# Substitutions in a minibinder against a YgiT-type zinc finger protein

The target is a bacterial YgiT-type zinc finger protein.

Target sequence: MTCFECGGEIIRKTTSFIMYDTDHKPVLFEDVEAGECTQCGEKYLDGHTVEKIEKILEGGASGSTREIKVPVISLAA

Starting binder sequence: GRREVVAAYRRELEPLLAELRRALRRDPDKARVRRRFLRKARRAFREVFRAFLGPDSDDPYDYVVPVSLLSEPIQSTVRRADRVVNQ

The two are predicted to dock like this:
Amino acid sequence: MTCFECGGEIIRKTTSFIMYDTDHKPVLFEDVEAGECTQCGEKYLDGHTVEKIEKILEGGASGSTREIKVPVISLAA
Amino acid sequence: GRREVVAAYRRELEPLLAELRRALRRDPDKARVRRRFLRKARRAFREVFRAFLGPDSDDPYDYVVPVSLLSEPIQSTVRRADRVVNQ
């Protein structure tokens, strides 16, 4: 499969990324099976993975078993 | 490419926004109306993306979505919905 963005080769990898739910709250997805472009780094999800993620973002990440702490740094002067 | 997908999605979104506005006039449960709109918008995005990347399959989930393209249209749609609901 060839990258939609740059034409590079895509390899299968386990990855992580953050998306935001419908209340603008961040959700970290780990252990996601995805394709990754070796040239530009774009990540690709199949439709079953997308459907699962979308249901979580719509229906609630409140059932998660683990949370992480993220520093908040304001650049307001 | 990317621009065509985003443009097609935006065209599909306009009638859904019109429907959202009409539904808000009829239904006092704004949260339910918002959820229904977001479900329809998400379905429209999948159909647009399928047309560009997975056109010849009978499986509605047999397509590949770039993560960067998935997150921004969804967040933009949520912001637009909230502007309409809160006016």

All structures and binding outcomes here are computed predictions, and none has been measured.

## Step 1

Binder Phe45, in helix 2, has no steady target contact, while Leu53 in the same helix grazes target Phe4. What does Phe45→Arg + Leu53→Val do?

Prediction: Predicted affinity increases greatly. Arg45 forms a salt bridge with target Glu54, Val53 rests against target Phe4, and binder Arg42 gains a bridge to target Glu51. The added positive charge probably suits this acidic target helix, although neither substitution is tested alone. This variant becomes the parent, the design on which later steps build until a better one replaces it.

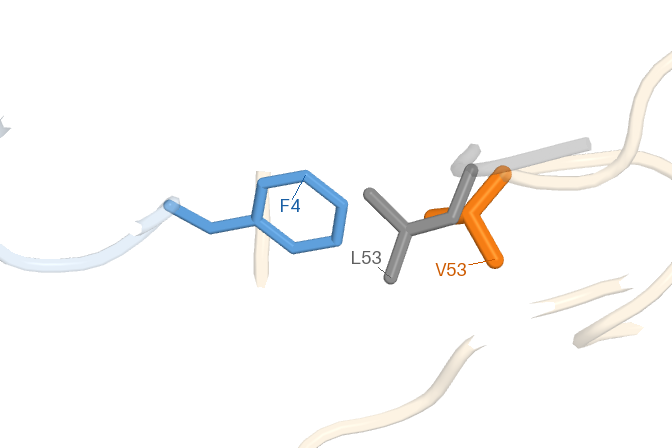
Leu53→Val beside target Phe4, with the old side chain in gray, the new one in orange and the target in blue. Dashes in these pictures mark polar contacts in a single prediction; some don't hold up in repeat predictions, and the text doesn't count them.

## Step 2

In binder helix 2, Arg34 hydrogen-bonds to the backbone of target Thr22. Arg42 forms salt bridges with target Glu51 and Glu58 and lies against Glu54 and Lys55. How does Arg34→Asn + Arg42→Gln fare?

Prediction: The pair is predicted to diminish binding. Asn34 has no steady partner. Gln42 stays against the target helix and hydrogen-bonds to its Glu51 backbone, but cannot form salt bridges. Lost reach and lost charge may both contribute.

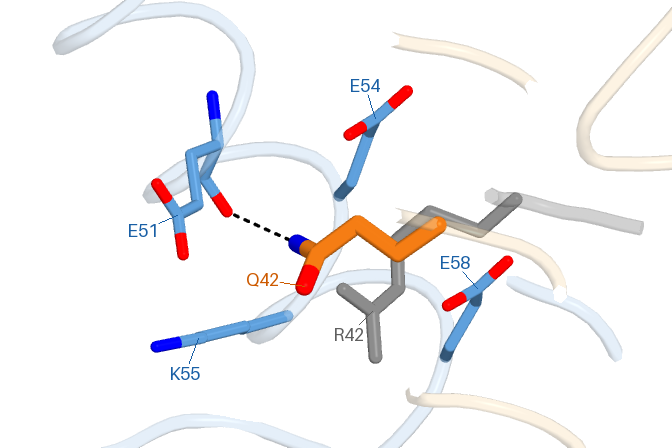
Arg42→Gln with target Glu51, Glu54, Lys55 and Glu58.

## Step 3

In the binder loop after helix 2, Asp59 hydrogen-bonds to target His48, while Tyr63 covers target Gly47 and shares a backbone hydrogen bond with it. What follows from Asp59→Asn + Tyr63→Asn?

Prediction: Predicted binding is sharply reduced. Asn59 lets go of target His48, and Asn63 keeps the backbone bond but loses the packing. Binder Tyr61 also loses its backbone bond to target Gly47, suggesting that the whole loop sits less securely.

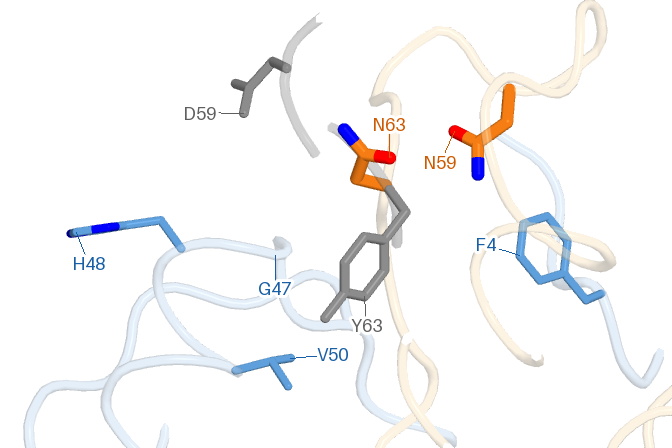
Asp59→Asn + Tyr63→Asn with target Phe4, Gly47, His48 and Val50.

## Step 4

Binder loop residue Tyr61 makes a backbone hydrogen bond with target Gly47 and nestles against Gly47, His48 and Glu51. Pro66, in the binder strand, touches target Phe4, Glu42 and Tyr44. What is expected of Tyr61→Glu + Pro66→Trp?

Prediction: These substitutions are predicted to destabilize the complex severely, and no reliable bound arrangement emerges. Glu61 may be repelled by target Glu51, and tryptophan may be too bulky for the proline's place.

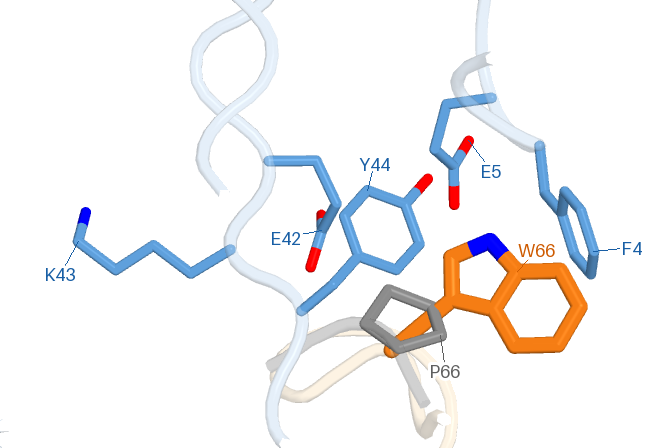
Pro66→Trp with target Phe4, Glu5, Glu42, Lys43 and Tyr44.

## Step 5

Binder Arg34 reaches from helix 2 to hydrogen-bond with the backbone of target Thr22. What happens with Arg34→Tyr alone?

Prediction: Predicted affinity decreases steeply. Tyr34 lies against target Thr22 and His24 without the hydrogen bond, and binder Arg2 loses its salt bridge to target Glu5. A flexible, positive side chain plausibly suits this region, which includes target Asp21 and Asp23, better than a neutral ring does.

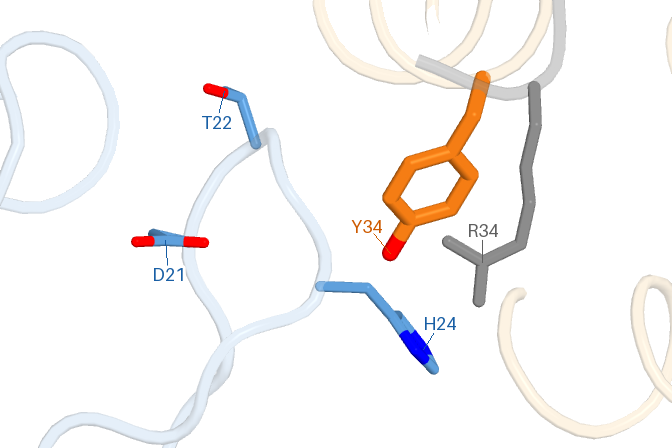
Arg34→Tyr with target Asp21, Thr22 and His24, the parent overlaid on the variant's pose.

## Step 6

Binder Arg42 bridges target Glu51 and Glu58, and Ile74, in binder helix 3, leans on target Glu54. How does Arg42→His + Ile74→Leu compare with the parent?

Prediction: The combination is predicted to be damaging. His42 hydrogen-bonds to target Glu51 and Glu54 but no longer reaches Glu58. Leu74 only brushes target Met19, Tyr20 and Leu57. Trading salt bridges for the bonds of a shorter, mostly neutral histidine is a likely cost, though Leu74 may share the blame.

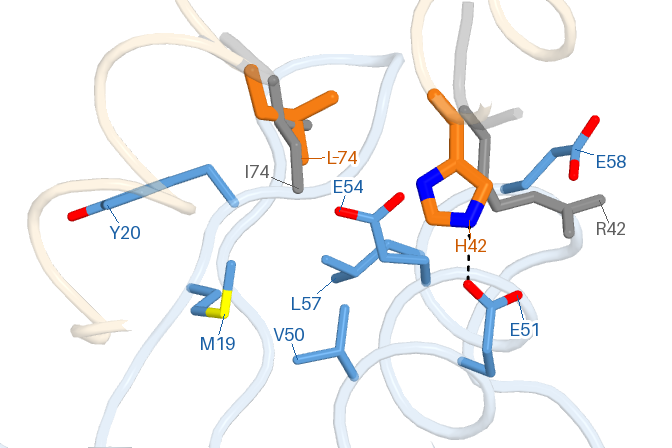
Arg42→His + Ile74→Leu with target Met19, Tyr20, Glu51, Glu54, Leu57 and Glu58.

## Step 7

In binder helix 3, Ile74 touches target Glu54, and Thr77 has no steady partner. What is the effect of Ile74→Arg + Thr77→Ser?

Prediction: Predicted binding is essentially unchanged, so the parent stays. Arg74 forms a salt bridge with target Glu54, hydrogen-bonds to the Tyr20 backbone and touches Leu57, while binder Ser77 remains unengaged. Losses elsewhere may offset these gains: binder Arg2 releases target Glu5, and binder Arg34 releases target Thr22.

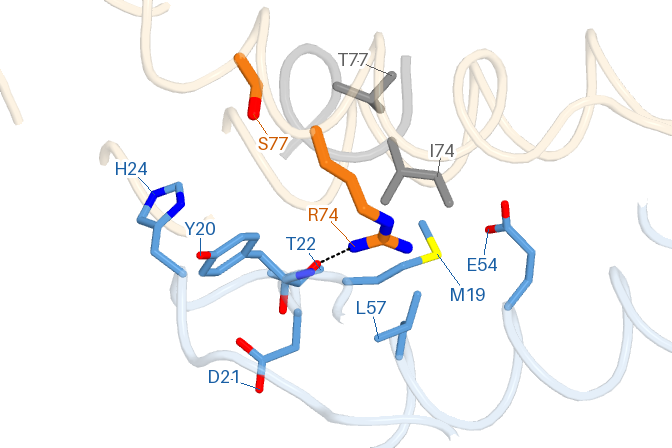
Ile74→Arg + Thr77→Ser with target Tyr20, Thr22, Glu54 and Leu57.

## Step 8

Binder Arg79, in helix 3, makes only glancing contact with target His24. What does Arg79→Leu do?

Prediction: It is predicted to diminish binding greatly. Leu79 settles against target His24, but binder Arg34 loses its bond to target Thr22, and binder Arg42 switches a salt bridge from target Glu51 to Glu54. The local contacts do not explain so large an effect. Arg79 may supply longer-range attraction to the acidic target.

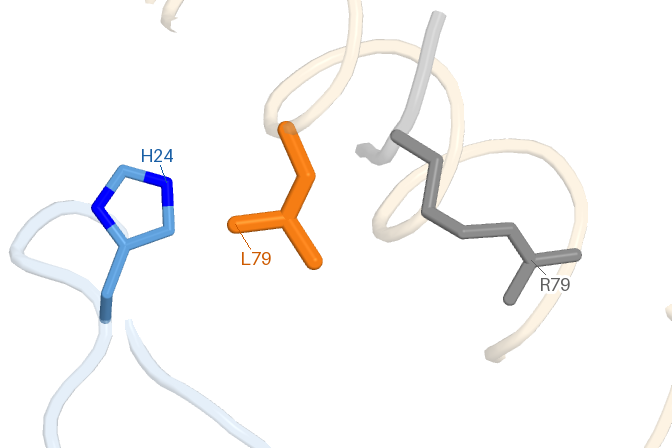
Arg79→Leu beside target His24, the parent overlaid on the variant's pose.

## Step 9

Binder Val53 rests on target Phe4, and Val64, in the binder strand, lies against target Met1 and Tyr44. How does Val53→Leu + Val64→Pro fare?

Prediction: Predicted affinity decreases. Both new residues keep the same partners, although binder Arg42 loses its bridge to target Glu51. Proline restricts the backbone and lacks an amide hydrogen, so it may suit the strand poorly, but the contacts give no clear cause.

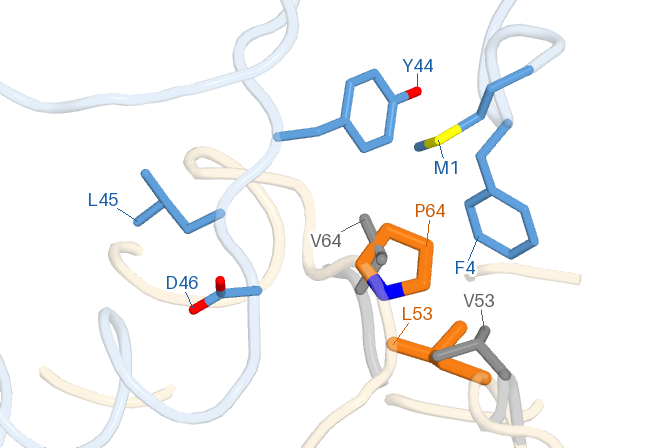
Val53→Leu + Val64→Pro with target Met1, Phe4 and Tyr44.

## Step 10

Binder Arg42 spans target Glu51 and Glu58, while the backbone of strand residue Val65 pairs with target Leu45. What follows from Arg42→Ala + Val65→Ala?

Prediction: The two alanines are predicted to destabilize the complex markedly. Ala42 scarcely reaches target Glu54, and binder Leu70 and Ile74 lose contact with that residue. Ala65 preserves the backbone pairing, so the missing arginine seems the likelier cause, though it is not isolated.

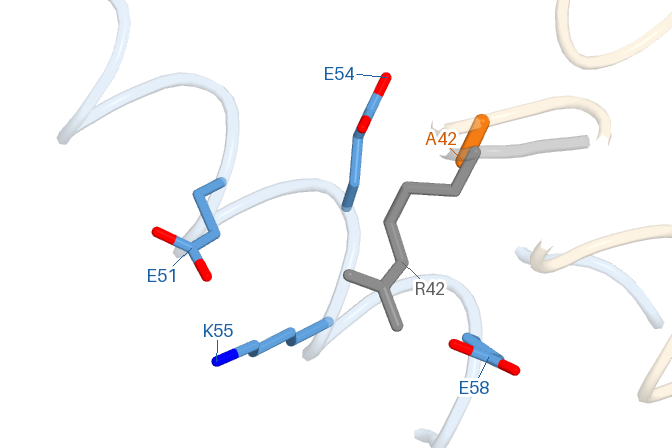
Arg42→Ala with target Glu51, Glu54, Lys55 and Glu58.

## Step 11

Binder Arg34 bonds to the target Thr22 backbone, and Ser71, in binder helix 3, skims target Met19. What is expected of Arg34→Gln + Ser71→Leu?

Prediction: Predicted binding is greatly reduced, and the binder cannot be placed with confidence. Losing the charge at position 34 would fit the earlier results, but the larger Leu71 could also crowd the interface.

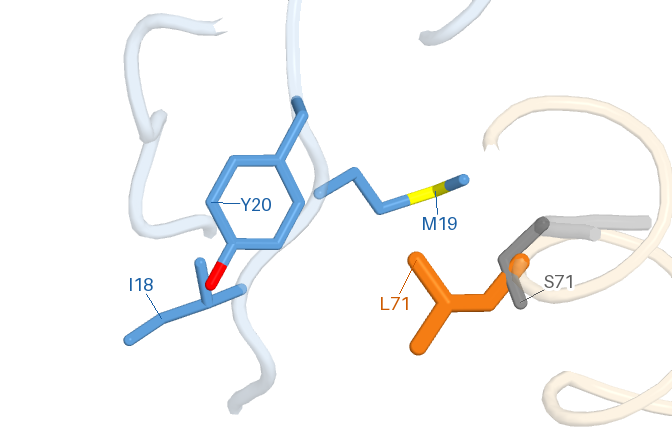
Ser71→Leu with target Ile18, Met19 and Tyr20.

## Step 12

Binder loop residue Tyr63 lies over target Gly47, with a hydrogen bond between their backbones. What happens with Tyr63→Met?

Prediction: This substitution is predicted to be damaging. Met63 retains both kinds of contact, but binder Asp59 loses its bond to target His48. Glycine leaves the target backbone exposed, and a flat ring probably covers it better than a flexible chain.

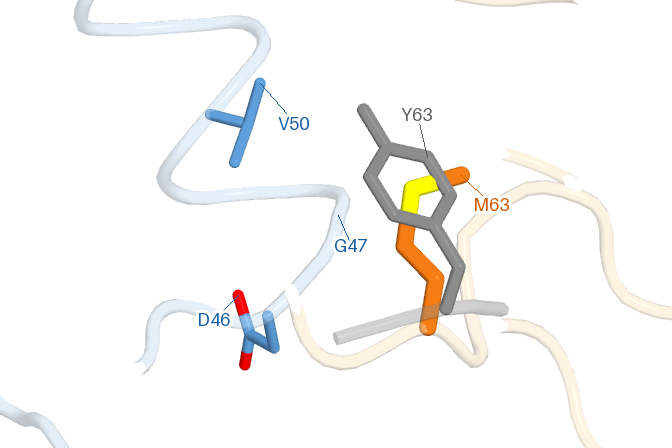
Tyr63→Met with target Asp46, Gly47 and Val50.

## Step 13

Binder Arg34 bonds to target Thr22, and binder Tyr61 sits against target Gly47, His48 and Glu51. What does Arg34→Tyr + Tyr61→Lys do?

Prediction: There is a large decrease in predicted affinity. Tyr34 finds no steady partner, and Lys61 touches only target His48, without the backbone bond to Gly47. Since Arg34→Tyr alone carries a large predicted penalty, the share due to Lys61 is unclear.

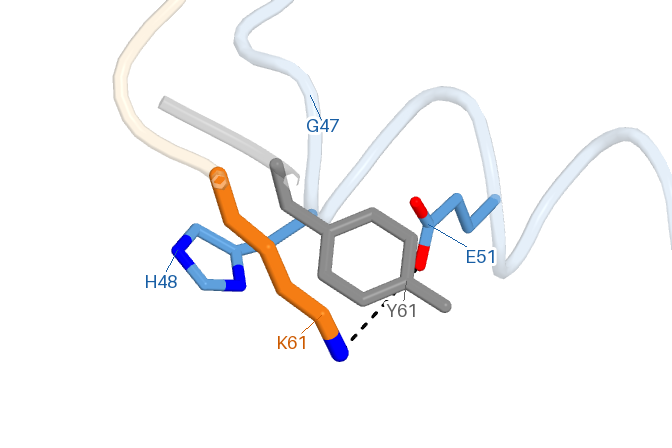
Tyr61→Lys with target Gly47, His48 and Glu51.

## Step 14

Leu38, in binder helix 2, touches target Thr22, and binder Tyr61 holds target Gly47 through packing and a backbone bond. How does Leu38→Phe + Tyr61→Pro compare with the parent?

Prediction: The pair is predicted to be highly damaging, leaving no dependable model of the complex. Proline removes both the aromatic ring and the backbone amide hydrogen, which could unseat the loop. The bulk of Phe38 may also matter.

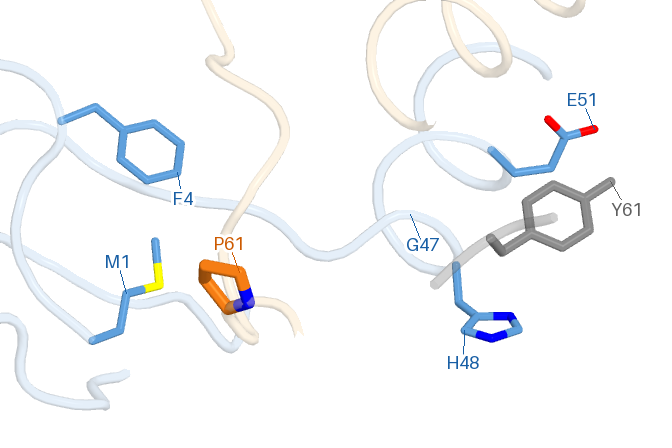
Tyr61→Pro with target Gly47, His48 and Glu51, the variant overlaid on the parent's pose.

## Step 15

Binder Tyr61 meets the start of the target helix at Gly47, His48 and Glu51, and binder Ile74 meets it farther along at Glu54. What is the effect of Tyr61→Gln + Ile74→Tyr?

Prediction: Together they are predicted to diminish binding strongly. Gln61 has no lasting target contact, while Tyr74 lies against target Met19 and Leu57. The disengaged loop position is a plausible cause, though the two effects cannot be separated.

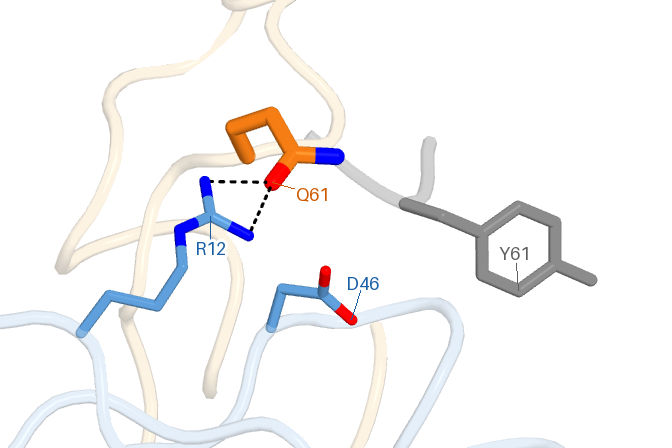
Tyr61→Gln with target Arg12 and Asp46, the parent overlaid on the variant's pose.

## Step 16

Binder Val53 contacts target Phe4, whereas Ser76, in binder helix 3, has no steady partner. What follows from Val53→Leu + Ser76→Glu?

Prediction: Predicted binding is improved, and this variant becomes the parent. Leu53 only grazes target Phe4 and Glu76 makes no steady target contact, so the interface offers no explanation. Leucine and glutamate both favor helices more than the residues they replace, which may steady the binder. The result also casts suspicion on Pro64 in step 9.

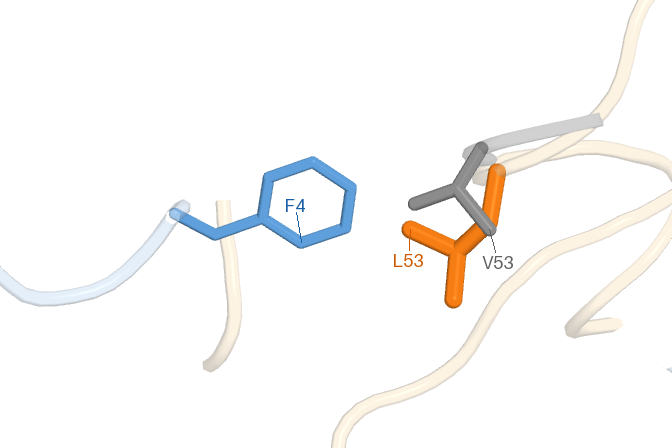
Val53→Leu beside target Phe4.

## Step 17

Binder Arg45 forms a salt bridge with target Glu54. Binder Tyr63 bonds to the target Gly47 backbone and lies against Gly47 and Val50. How does Arg45→Ser + Tyr63→Asn fare?

Prediction: A severe destabilization of the complex is predicted, with no trustworthy placement of the binder. Removing a salt bridge and an aromatic ring together probably loosens its hold on the target helix.

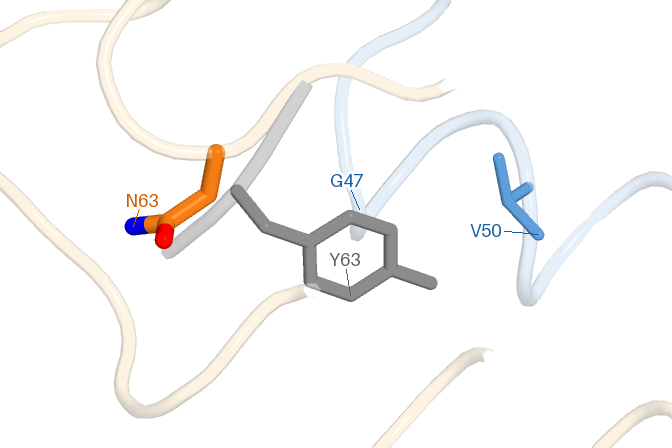
Tyr63→Asn with target Gly47 and Val50.

## Step 18

Binder Tyr61 still makes its backbone bond to target Gly47 and rests on Gly47, His48 and Glu51. What happens with Tyr61→His?

Prediction: Predicted binding is reduced. His61 holds no steady target contact, binder Arg42 loses its bridge to target Glu51, and binder Val64 parts from target Tyr44. The smaller, more polar ring apparently cannot fill tyrosine's place.

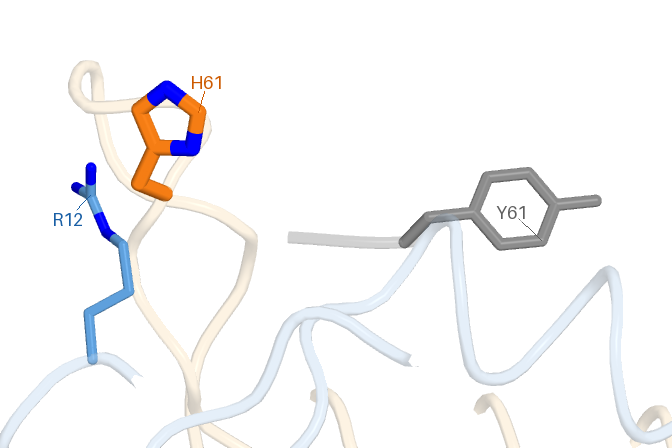
Tyr61→His with target Arg12, the parent overlaid on the variant's pose.

## Step 19

Binder Pro73 lies in helix 3 and has no steady target contact. What does Pro73→Leu do?

Prediction: It is predicted to boost binding and is carried forward. Leu73 has no steady target contact either, but binder Arg45 gains a bridge to target Glu58 and binder Val65 meets target Val50, while Ile74 leaves target Glu54. The effect is probably indirect, with the loss of proline letting helix 3 settle differently.

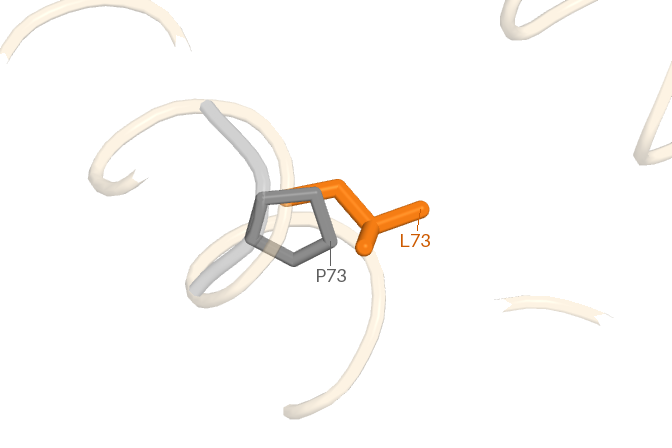
Pro73→Leu, with no target residue near enough to be drawn.

## What the predictions favor

The best design overall is that of step 19, with predicted binding greatly improved over the start. It carries Phe45→Arg + Pro73→Leu + Ser76→Glu, position 53 having returned to leucine.

Final binder sequence: GRREVVAAYRRELEPLLAELRRALRRDPDKARVRRRFLRKARRARREVFRAFLGPDSDDPYDYVVPVSLLSELIQETVRRADRVVNQ

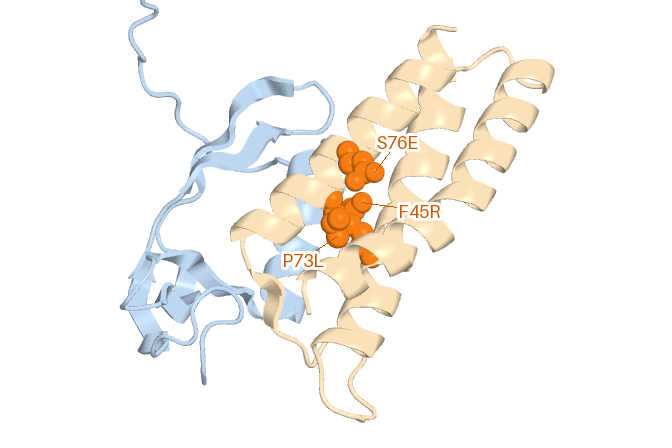
The final complex, with the target in pale blue, the binder in pale orange and the side chains that differ from the start as orange spheres.

The predictions favor long, positive side chains facing this acidic target. Binder Arg42 and Arg45 together engage target Glu51, Glu54 and Glu58, and binder Arg34 reaches the target loop at Thr22 and Asp23. Arginine is also preferred to leucine at binder position 79, despite little direct contact.

They also favor tyrosines at binder positions 61 and 63, around target Gly47. Next to these, the binder's Val64 to Val67 stretch pairs its backbone with target Lys43 and Leu45 and sets compact nonpolar side chains against target Met1, Phe4, Phe17 and Tyr44. Binder Leu70 extends this packing to target Met19 and Val50. At binder positions 53, 73 and 76, helix-friendly residues appear useful, although only Leu73 is tested alone.

The predictions argue against shortening or neutralizing the arginines and against replacing either loop tyrosine. Less certainly, they disfavor proline at binder position 64 and a bulky residue at 66. New contacts alone, such as those of binder Arg74, do not ensure higher predicted affinity.